Student: The target is a STAS domain-containing protein from Roseobacteraceae, with this sequence: MSDMTAPKGKAAGTPIKLAERLDFAASESLAAAIGDRRGAALQLNAGNVRFISALSAEILMRARSEWQADGLGFGVVEPSTDFLQGLALLGIPENGLIREDVE

The starting minibinder is: SRRLAKQIYGLFDLTPDGKEVSIEKIPEEYLERPITPEDVEKAIKHYREKTGGSPDFSDALEEQFKRFVKEQ

This is the structural model for those sequences.
Amino acid sequence: MSDMTAPKGKAAGTPIKLAERLDFAASESLAAAIGDRRGAALQLNAGNVRFISALSAEILMRARSEWQADGLGFGVVEPSTDFLQGLALLGIPENGLIREDVE
Amino acid sequence: SRRLAKQIYGLFDLTPDGKEVSIEKIPEEYLERPITPEDVEKAIKHYREKTGGSPDFSDALEEQFKRFVKEQ
């Protein structure tokens, strides 16, 4: 009997839909949802986002670095105008989290 | 502007005097008054204390927000 049945995590699948308000209170849930996907390529849908805090943005940047170190795809798709404006206000270049390959 | 004020105070769900509020409940008086570089310094200080976040990021953020405030 050599069956290895313990999955390491979820396969790459449906993008995680980011909450409307990525504020400090939402940051623990955001980190947990991302962590549940570790081991597979990940997309985050930012279409509903109306606000992003510095802590939530830092969580996203750390996740991108971790996925890059793992050799897995990571990206934000369908970013809302408010999400993009939030990143710009925080000094985060668009290619830091989004889009370099999303054409 | 109100958007810039919300971004700065929303860093920690905090007012300039360090009280925790949600971004939805920032008292209107903070949103209508001019933000100063001192307000930015206070918000960044609270961010560092509360999160232990990366100094590289928080230092750059402080510089950027101070620039935005002065260009208002």

All structures and binding effects discussed here are computed rather than measured. What does the binder change F57->M do?

Tutor: F57->M is predicted to bind much more weakly. In the starting design, F57 on helix 4 lies against the target's A54, E58, M61 and I92. With methionine, the model cannot place the binder reliably, which suggests that a flexible chain does not replace the broad ring on this largely nonpolar patch. The starting design remains the template, the design we build on.

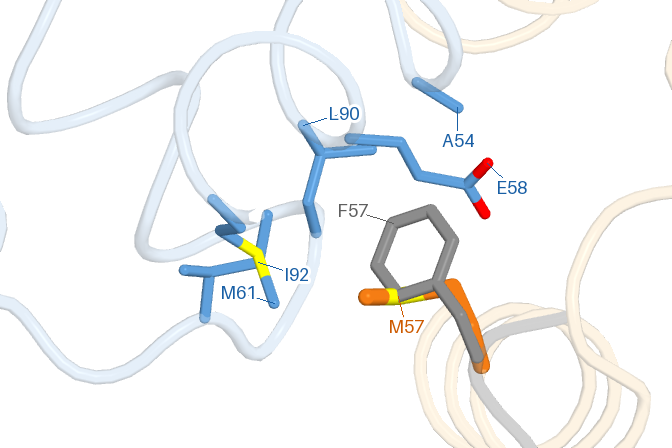
F57->M beside target A54, E58, M61, L90 and I92, with the old side chain gray, the new one orange and target residues blue. Dashes in these pictures mark polar contacts in a single prediction; the discussion ignores those that don't recur across predictions.

Student: What about L14->F?

Tutor: Predicted affinity increases greatly, and this variant becomes the template. Neither side chain at this loop position keeps a steady hold on the target, so direct contacts do not explain the gain. Nearby, binder L11 trades packing on target A54 for a backbone hydrogen bond to it, and settles against target F51 and L90. Binder Q7 loses target F51, and binder F68 loses target L89.

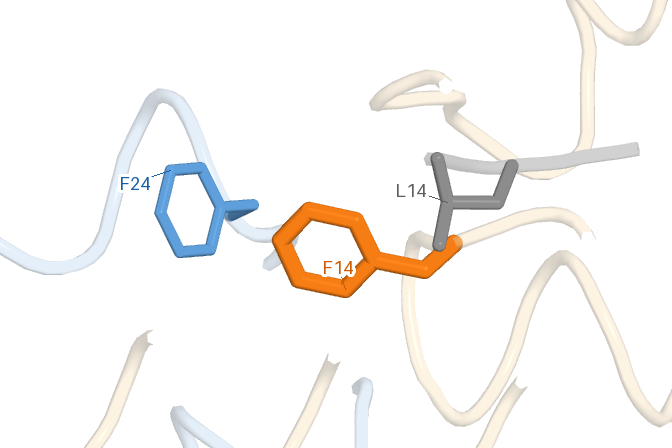
L14->F shown with target F24.

Student: And G53->H, in the loop after helix 3?

Tutor: It is a poorer predicted binder, so glycine stays. G53 only grazes target E58, whereas histidine rests against it. The added contact does not account for the loss; possibly this loop accommodates a bulky ring poorly.

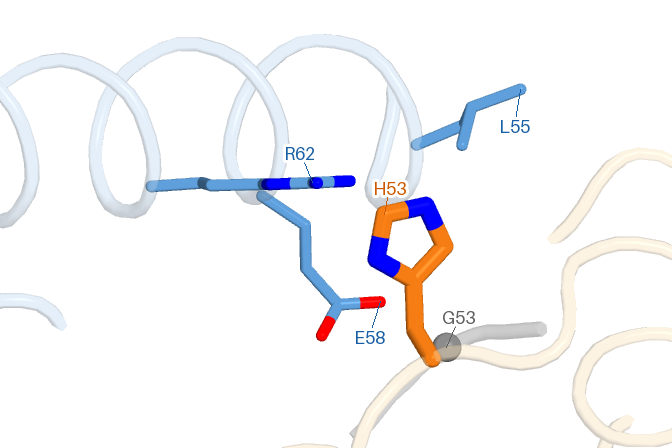
G53->H near target L55, E58 and R62.

Student: How does D13->P + F14->I + L61->A fare?

Tutor: By the model, it is far less likely to bind, and the template stands. Binder D13 touches target F24 and hydrogen bonds to that residue's backbone and to target S53. Binder L61, on helix 4, meets target L90, while F14 has no steady partner. The variant has no dependable bound structure. Proline may constrain the loop and alanine may leave a gap, but their effects cannot be separated.

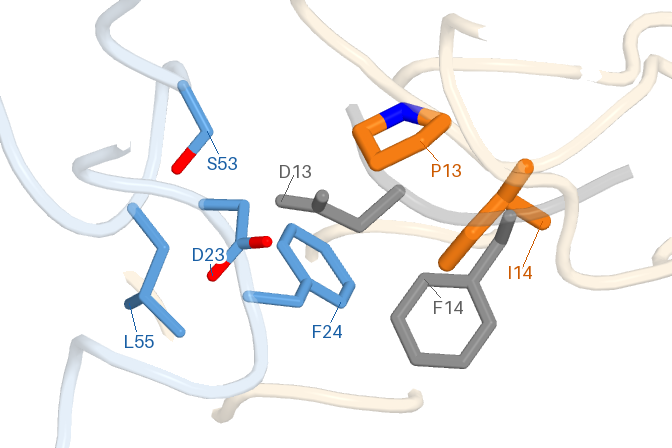
D13->P and F14->I with target D23, F24, S53 and L55.

Student: What happens with D13->S + Y47->T + L61->V?

Tutor: Predicted affinity decreases sharply, so none is kept. Y47, on the binder's helix 3, lies against target A54 and L55 and hydrogen bonds to their backbones and to target E58. Threonine does none of this. S13 keeps the packing on target F24 without aspartate's hydrogen bonds, V61 still reaches target L90, and binder L11 loses target F51. Losing tyrosine's reach is a plausible cause, though it is not isolated.

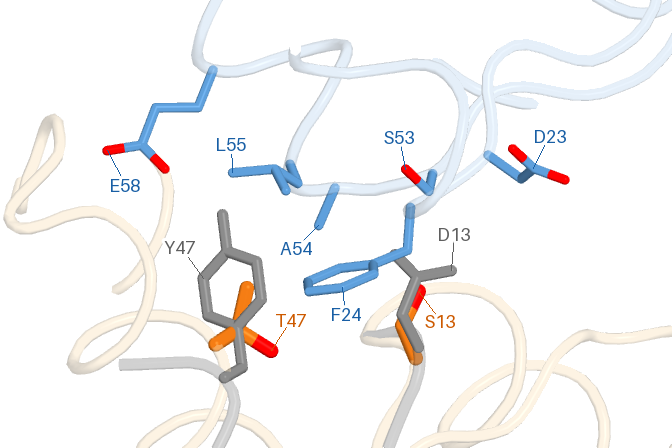
Y47->T and D13S's loop site with target D23, F24, S53, A54, L55 and E58.

Student: What does E20->K do?

Tutor: It is predicted to be strongly deleterious, and glutamate stays. Both side chains touch target F24 from a binder loop. Elsewhere, binder F57 loses target M61 and L90, although binder Q64 gains a hydrogen bond to target A88's backbone and binder F68 regains target L89. Reversing the charge may shift how the binder sits, but the local contacts do not show why.

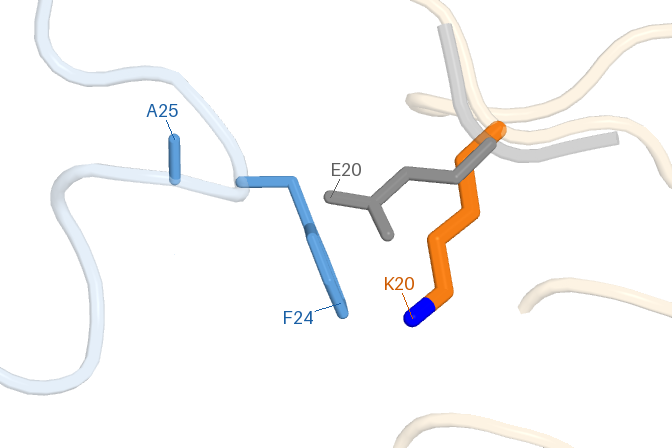
E20->K beside target F24 and A25.

Student: And D13->Y + E24->D?

Tutor: That pair makes a much poorer predicted binder and is dropped. Y13 has no steady target contact, giving up aspartate's interactions with target F24 and S53. The binder's shorter D24 preserves the packing and salt bridge that E24 makes with target R21. Binder F57 again loses target M61 and L90. The contacts point toward position 13, without clearing the other change.

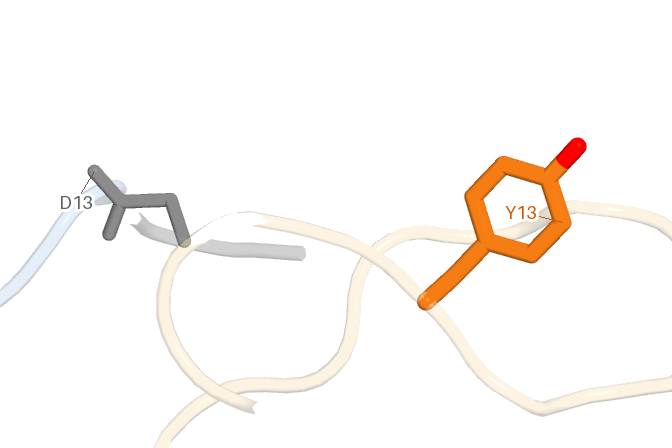
D13->Y with the old binder laid onto the new pose, and no target residue near enough to draw.

Student: What about D13->N + S54->P + F57->V?

Tutor: It is predicted to bind far more weakly, and the template is unchanged. No reliable complex emerges, so I can only reason from the old contacts. Binder S54 uses its backbone to hydrogen bond with target E58, which proline could disturb. Valine is probably too short to span the patch under F57, and asparagine removes the charge facing target F24 and S53.

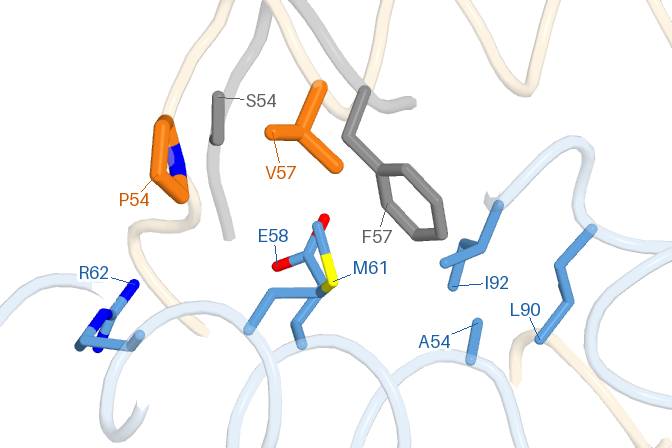
F57->V and S54->P with target A54, E58, M61, R62, L90 and I92.

Student: How does F57->Y compare with the template?

Tutor: Predicted affinity decreases greatly, so phenylalanine stays. F57 nestles among target A54, E58, M61, L90 and I92, while tyrosine only brushes E58 and I92. The sole difference is a hydroxyl, so I infer that the site lacks either room or a suitable hydrogen-bond partner for it. Being aromatic is not enough.

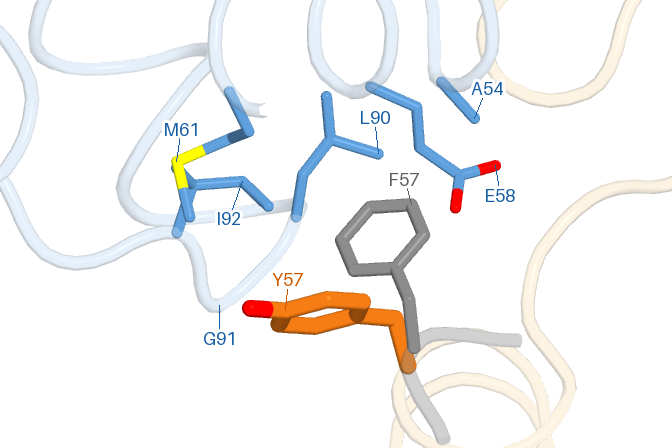
F57->Y among target A54, E58, M61, L90, G91 and I92.

Student: And F12->K + F57->I?

Tutor: This variant is much less likely to bind, by the model, and is set aside. F12, on the binder's helix 1, touches target A54, which also borders binder F57. Their replacements have no trustworthy placement. A charge beside that nonpolar patch could hurt, as could exchanging a flat ring for a branched chain.

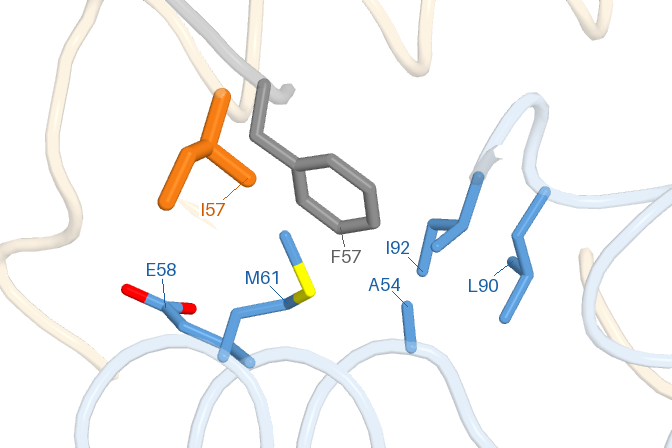
F57->I with target A54, E58, M61, L90 and I92.

Student: What comes of Y47->R + F57->S?

Tutor: Together they are predicted to be highly deleterious, and neither is kept. Both original rings contact target A54 and E58, and without them the model finds no convincing bound arrangement. Arginine could in principle pair with that glutamate, but nothing here supports it, and serine offers little nonpolar surface.

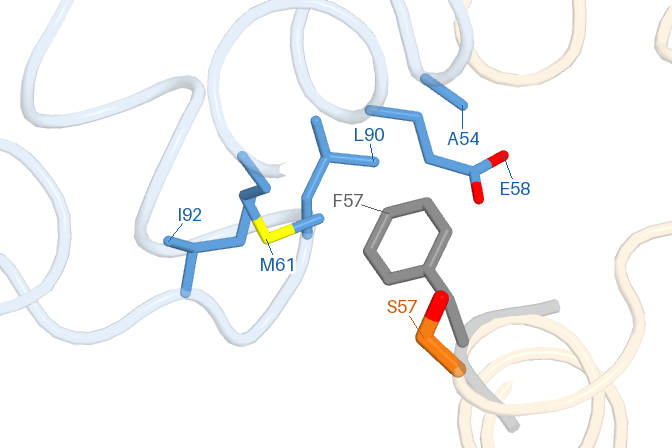
F57->S, with the variant laid onto the earlier design's pose, near target A54, E58, M61, L90 and I92.

Student: What about D13->A alone?

Tutor: D13->A is predicted to bind more tightly and joins the template. Alanine still rests on target F24, though the hydrogen bonds to that residue's backbone and to target S53 disappear. Perhaps those bonds do not repay the cost of stripping water from a charged group beside an aromatic ring.

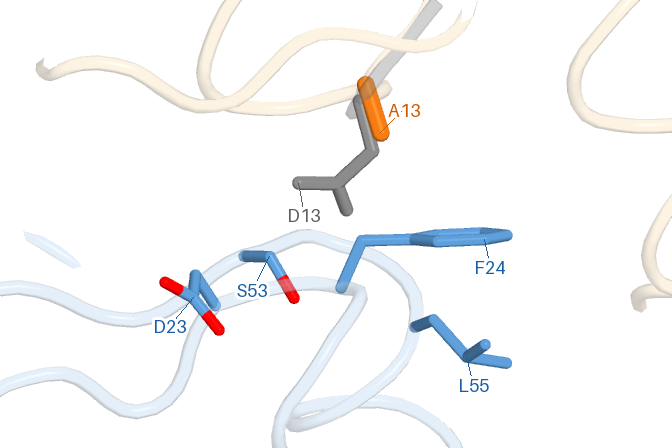
D13->A beside target D23, F24, S53 and L55.

Student: How does L11->A + P37->V do?

Tutor: It is a better predicted binder, and both changes carry forward. A11 gives up leucine's packing on target F51 and L90 but keeps the backbone hydrogen bond with target A54. Position 37, on helix 3, has no steady target contact either way. Binder Q7 and F68 now reach target L89, and binder Q64 bonds to target A88's backbone, while binder F12 loses target A54 and binder F57 loses target L90. A smaller residue 11 may let the binder reseat, or valine may alter helix 3; neither can take sole credit.

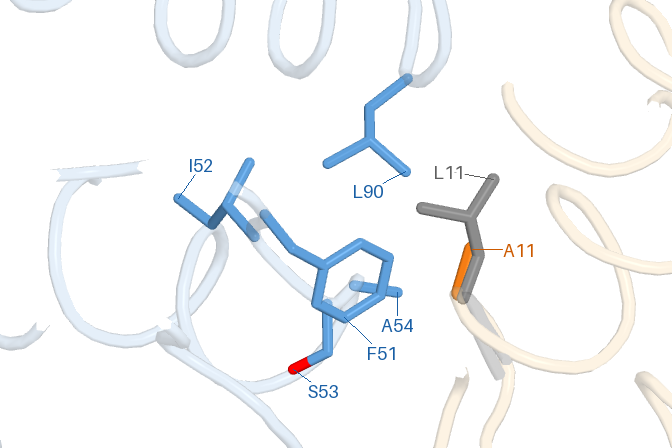
L11->A with target F51, I52, S53, A54 and L90.

Student: And F12->L + G53->S + F68->L?

Tutor: Predicted affinity increases, making this the template. The binder's new S53 hydrogen bonds to target E58, which glycine hardly reaches. Position 12 stays marginal, and L68 merely skims target L89 where phenylalanine lay against it. Binder F57 exchanges target M61 for target A57, and binder Q64 adds packing on target L90 and G91. The serine bond is an attractive explanation, since a small hydroxyl may fit where histidine does not, but the changes come together.

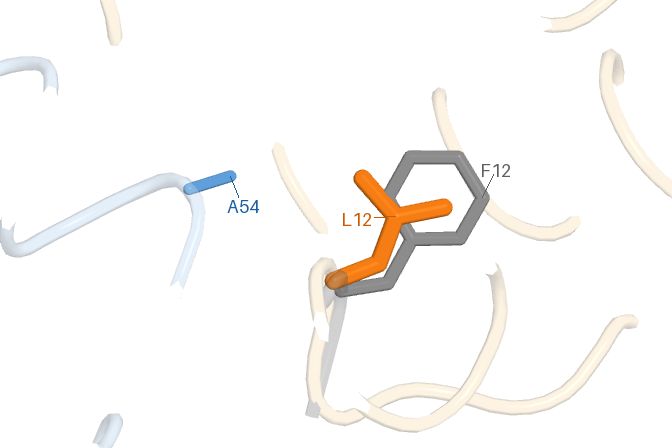
F12->L next to target A54.

Student: What does F14->L do in this template?

Tutor: It is predicted to be about neutral, so F14 stays. The ring now touches target F24, and leucine loses that contact. Binder K50 takes over from binder E20 against target F24, and binder F57 loses target I92. Given the large predicted benefit of L14->F earlier, the value of this position seems to depend on the surrounding residues.

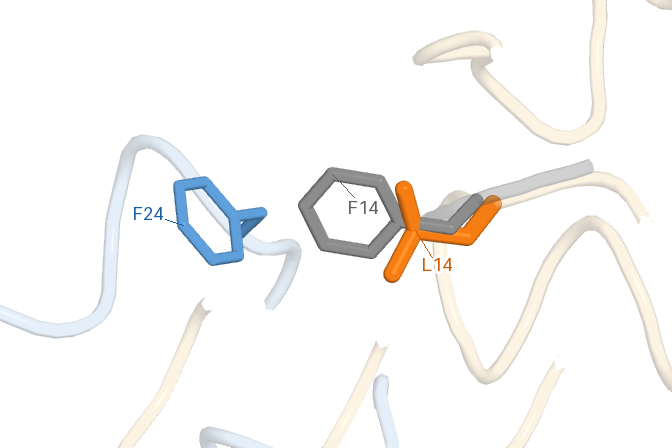
F14->L shown with target F24.

Student: What about A13->L?

Tutor: The variant is predicted to bind more weakly, and alanine is retained. Leucine touches target S53 as well as target F24, but binder F14, E20 and T51 all lose their contact with that ring. The larger side chain appears to crowd out its neighbors.

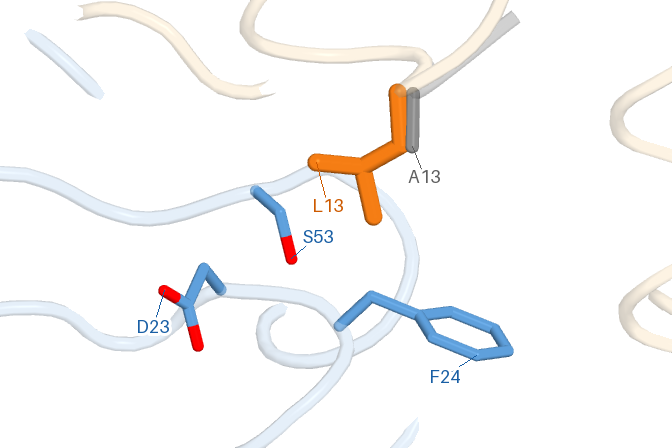
A13->L beside target D23, F24 and S53.

Student: And F14->W?

Tutor: Predicted affinity is essentially unchanged, and the template keeps phenylalanine. Either ring lies against target F24, while binder F57 loses target I92 in the variant. There seems to be room for a larger ring here, but no reward for it.

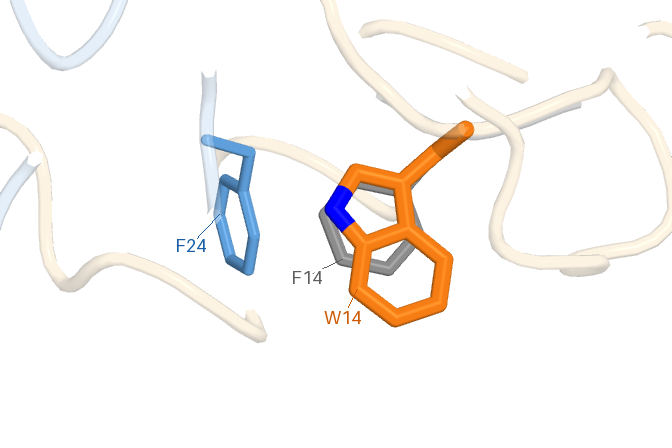
F14->W shown with target F24.

Student: How does G10->L + Y47->I + T51->F fare?

Tutor: The combination is predicted to be deleterious and is not adopted. L10, on helix 1, rests on target F51, which glycine scarcely touches. Phenylalanine at binder position 51 meets target F24 and L55, just as threonine does. I47 loses all of tyrosine's contacts with target A54, L55 and E58. Binder I23 gains target R21, but binder F57 loses target A57 and I92. The added nonpolar bulk apparently fails to make up for these losses.

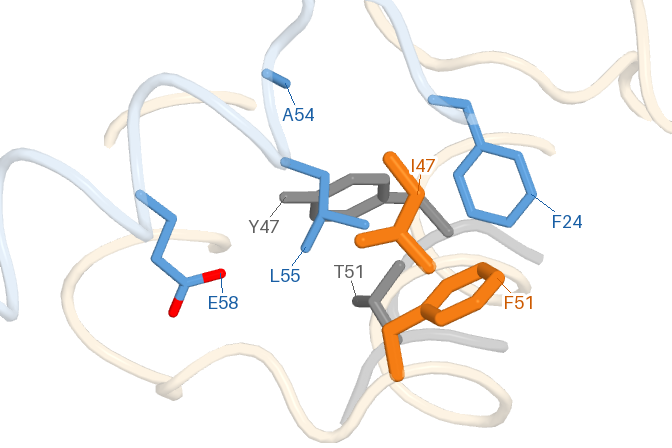
T51->F and Y47->I with target F24, A54, L55 and E58.

Student: Which design ranks best overall?

Tutor: The template carrying L11->A + F12->L + D13->A + L14->F + P37->V + G53->S + F68->L. It is predicted to bind much more tightly than the start, and its interface is modelled with confidence. Its sequence is: SRRLAKQIYGALAFTPDGKEVSIEKIPEEYLERPITVEDVEKAIKHYREKTGSSPDFSDALEEQFKRLVKEQ

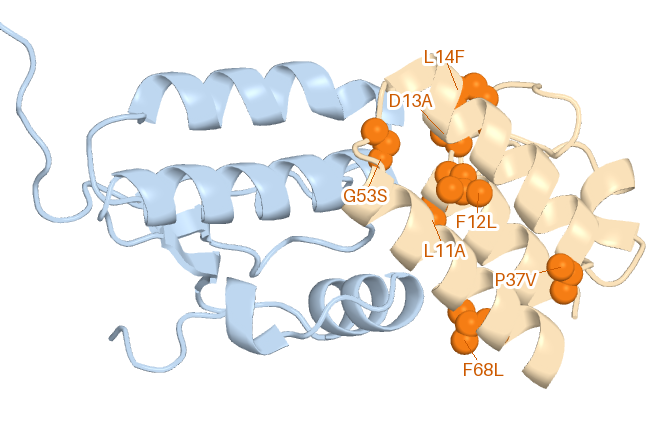
The whole final complex, with the target pale blue, the binder pale orange and side chains that differ from the start as orange spheres.

Student: So what does this target want from a binder?

Tutor: The predictions favor phenylalanine at binder position 57, against target A54, A57, E58 and I92. They also favor tyrosine at 47, combining packing and hydrogen bonds around target A54, L55 and E58, although it is only ever replaced alongside other changes.

Around target F24, they favor a small alanine at binder position 13, leaving room for binder E20, T51 and residue 14, where phenylalanine, leucine and tryptophan perform alike in the final setting. Binder S53 and the backbone of S54 hydrogen bond to target E58, binder A11 pairs its backbone with target A54, and binder E24 forms a salt bridge with target R21. Binder Q7, L61, Q64 and F65 cover the target's stretch from A88 to G91, though their individual contributions are untested.

The predictions argue against methionine or tyrosine at binder position 57, lysine at 20, leucine at 13 and histidine at 53, and against every combination tried that removes Y47 or F57. They favor side chains that fit alongside their neighbors over those that simply touch more of the target.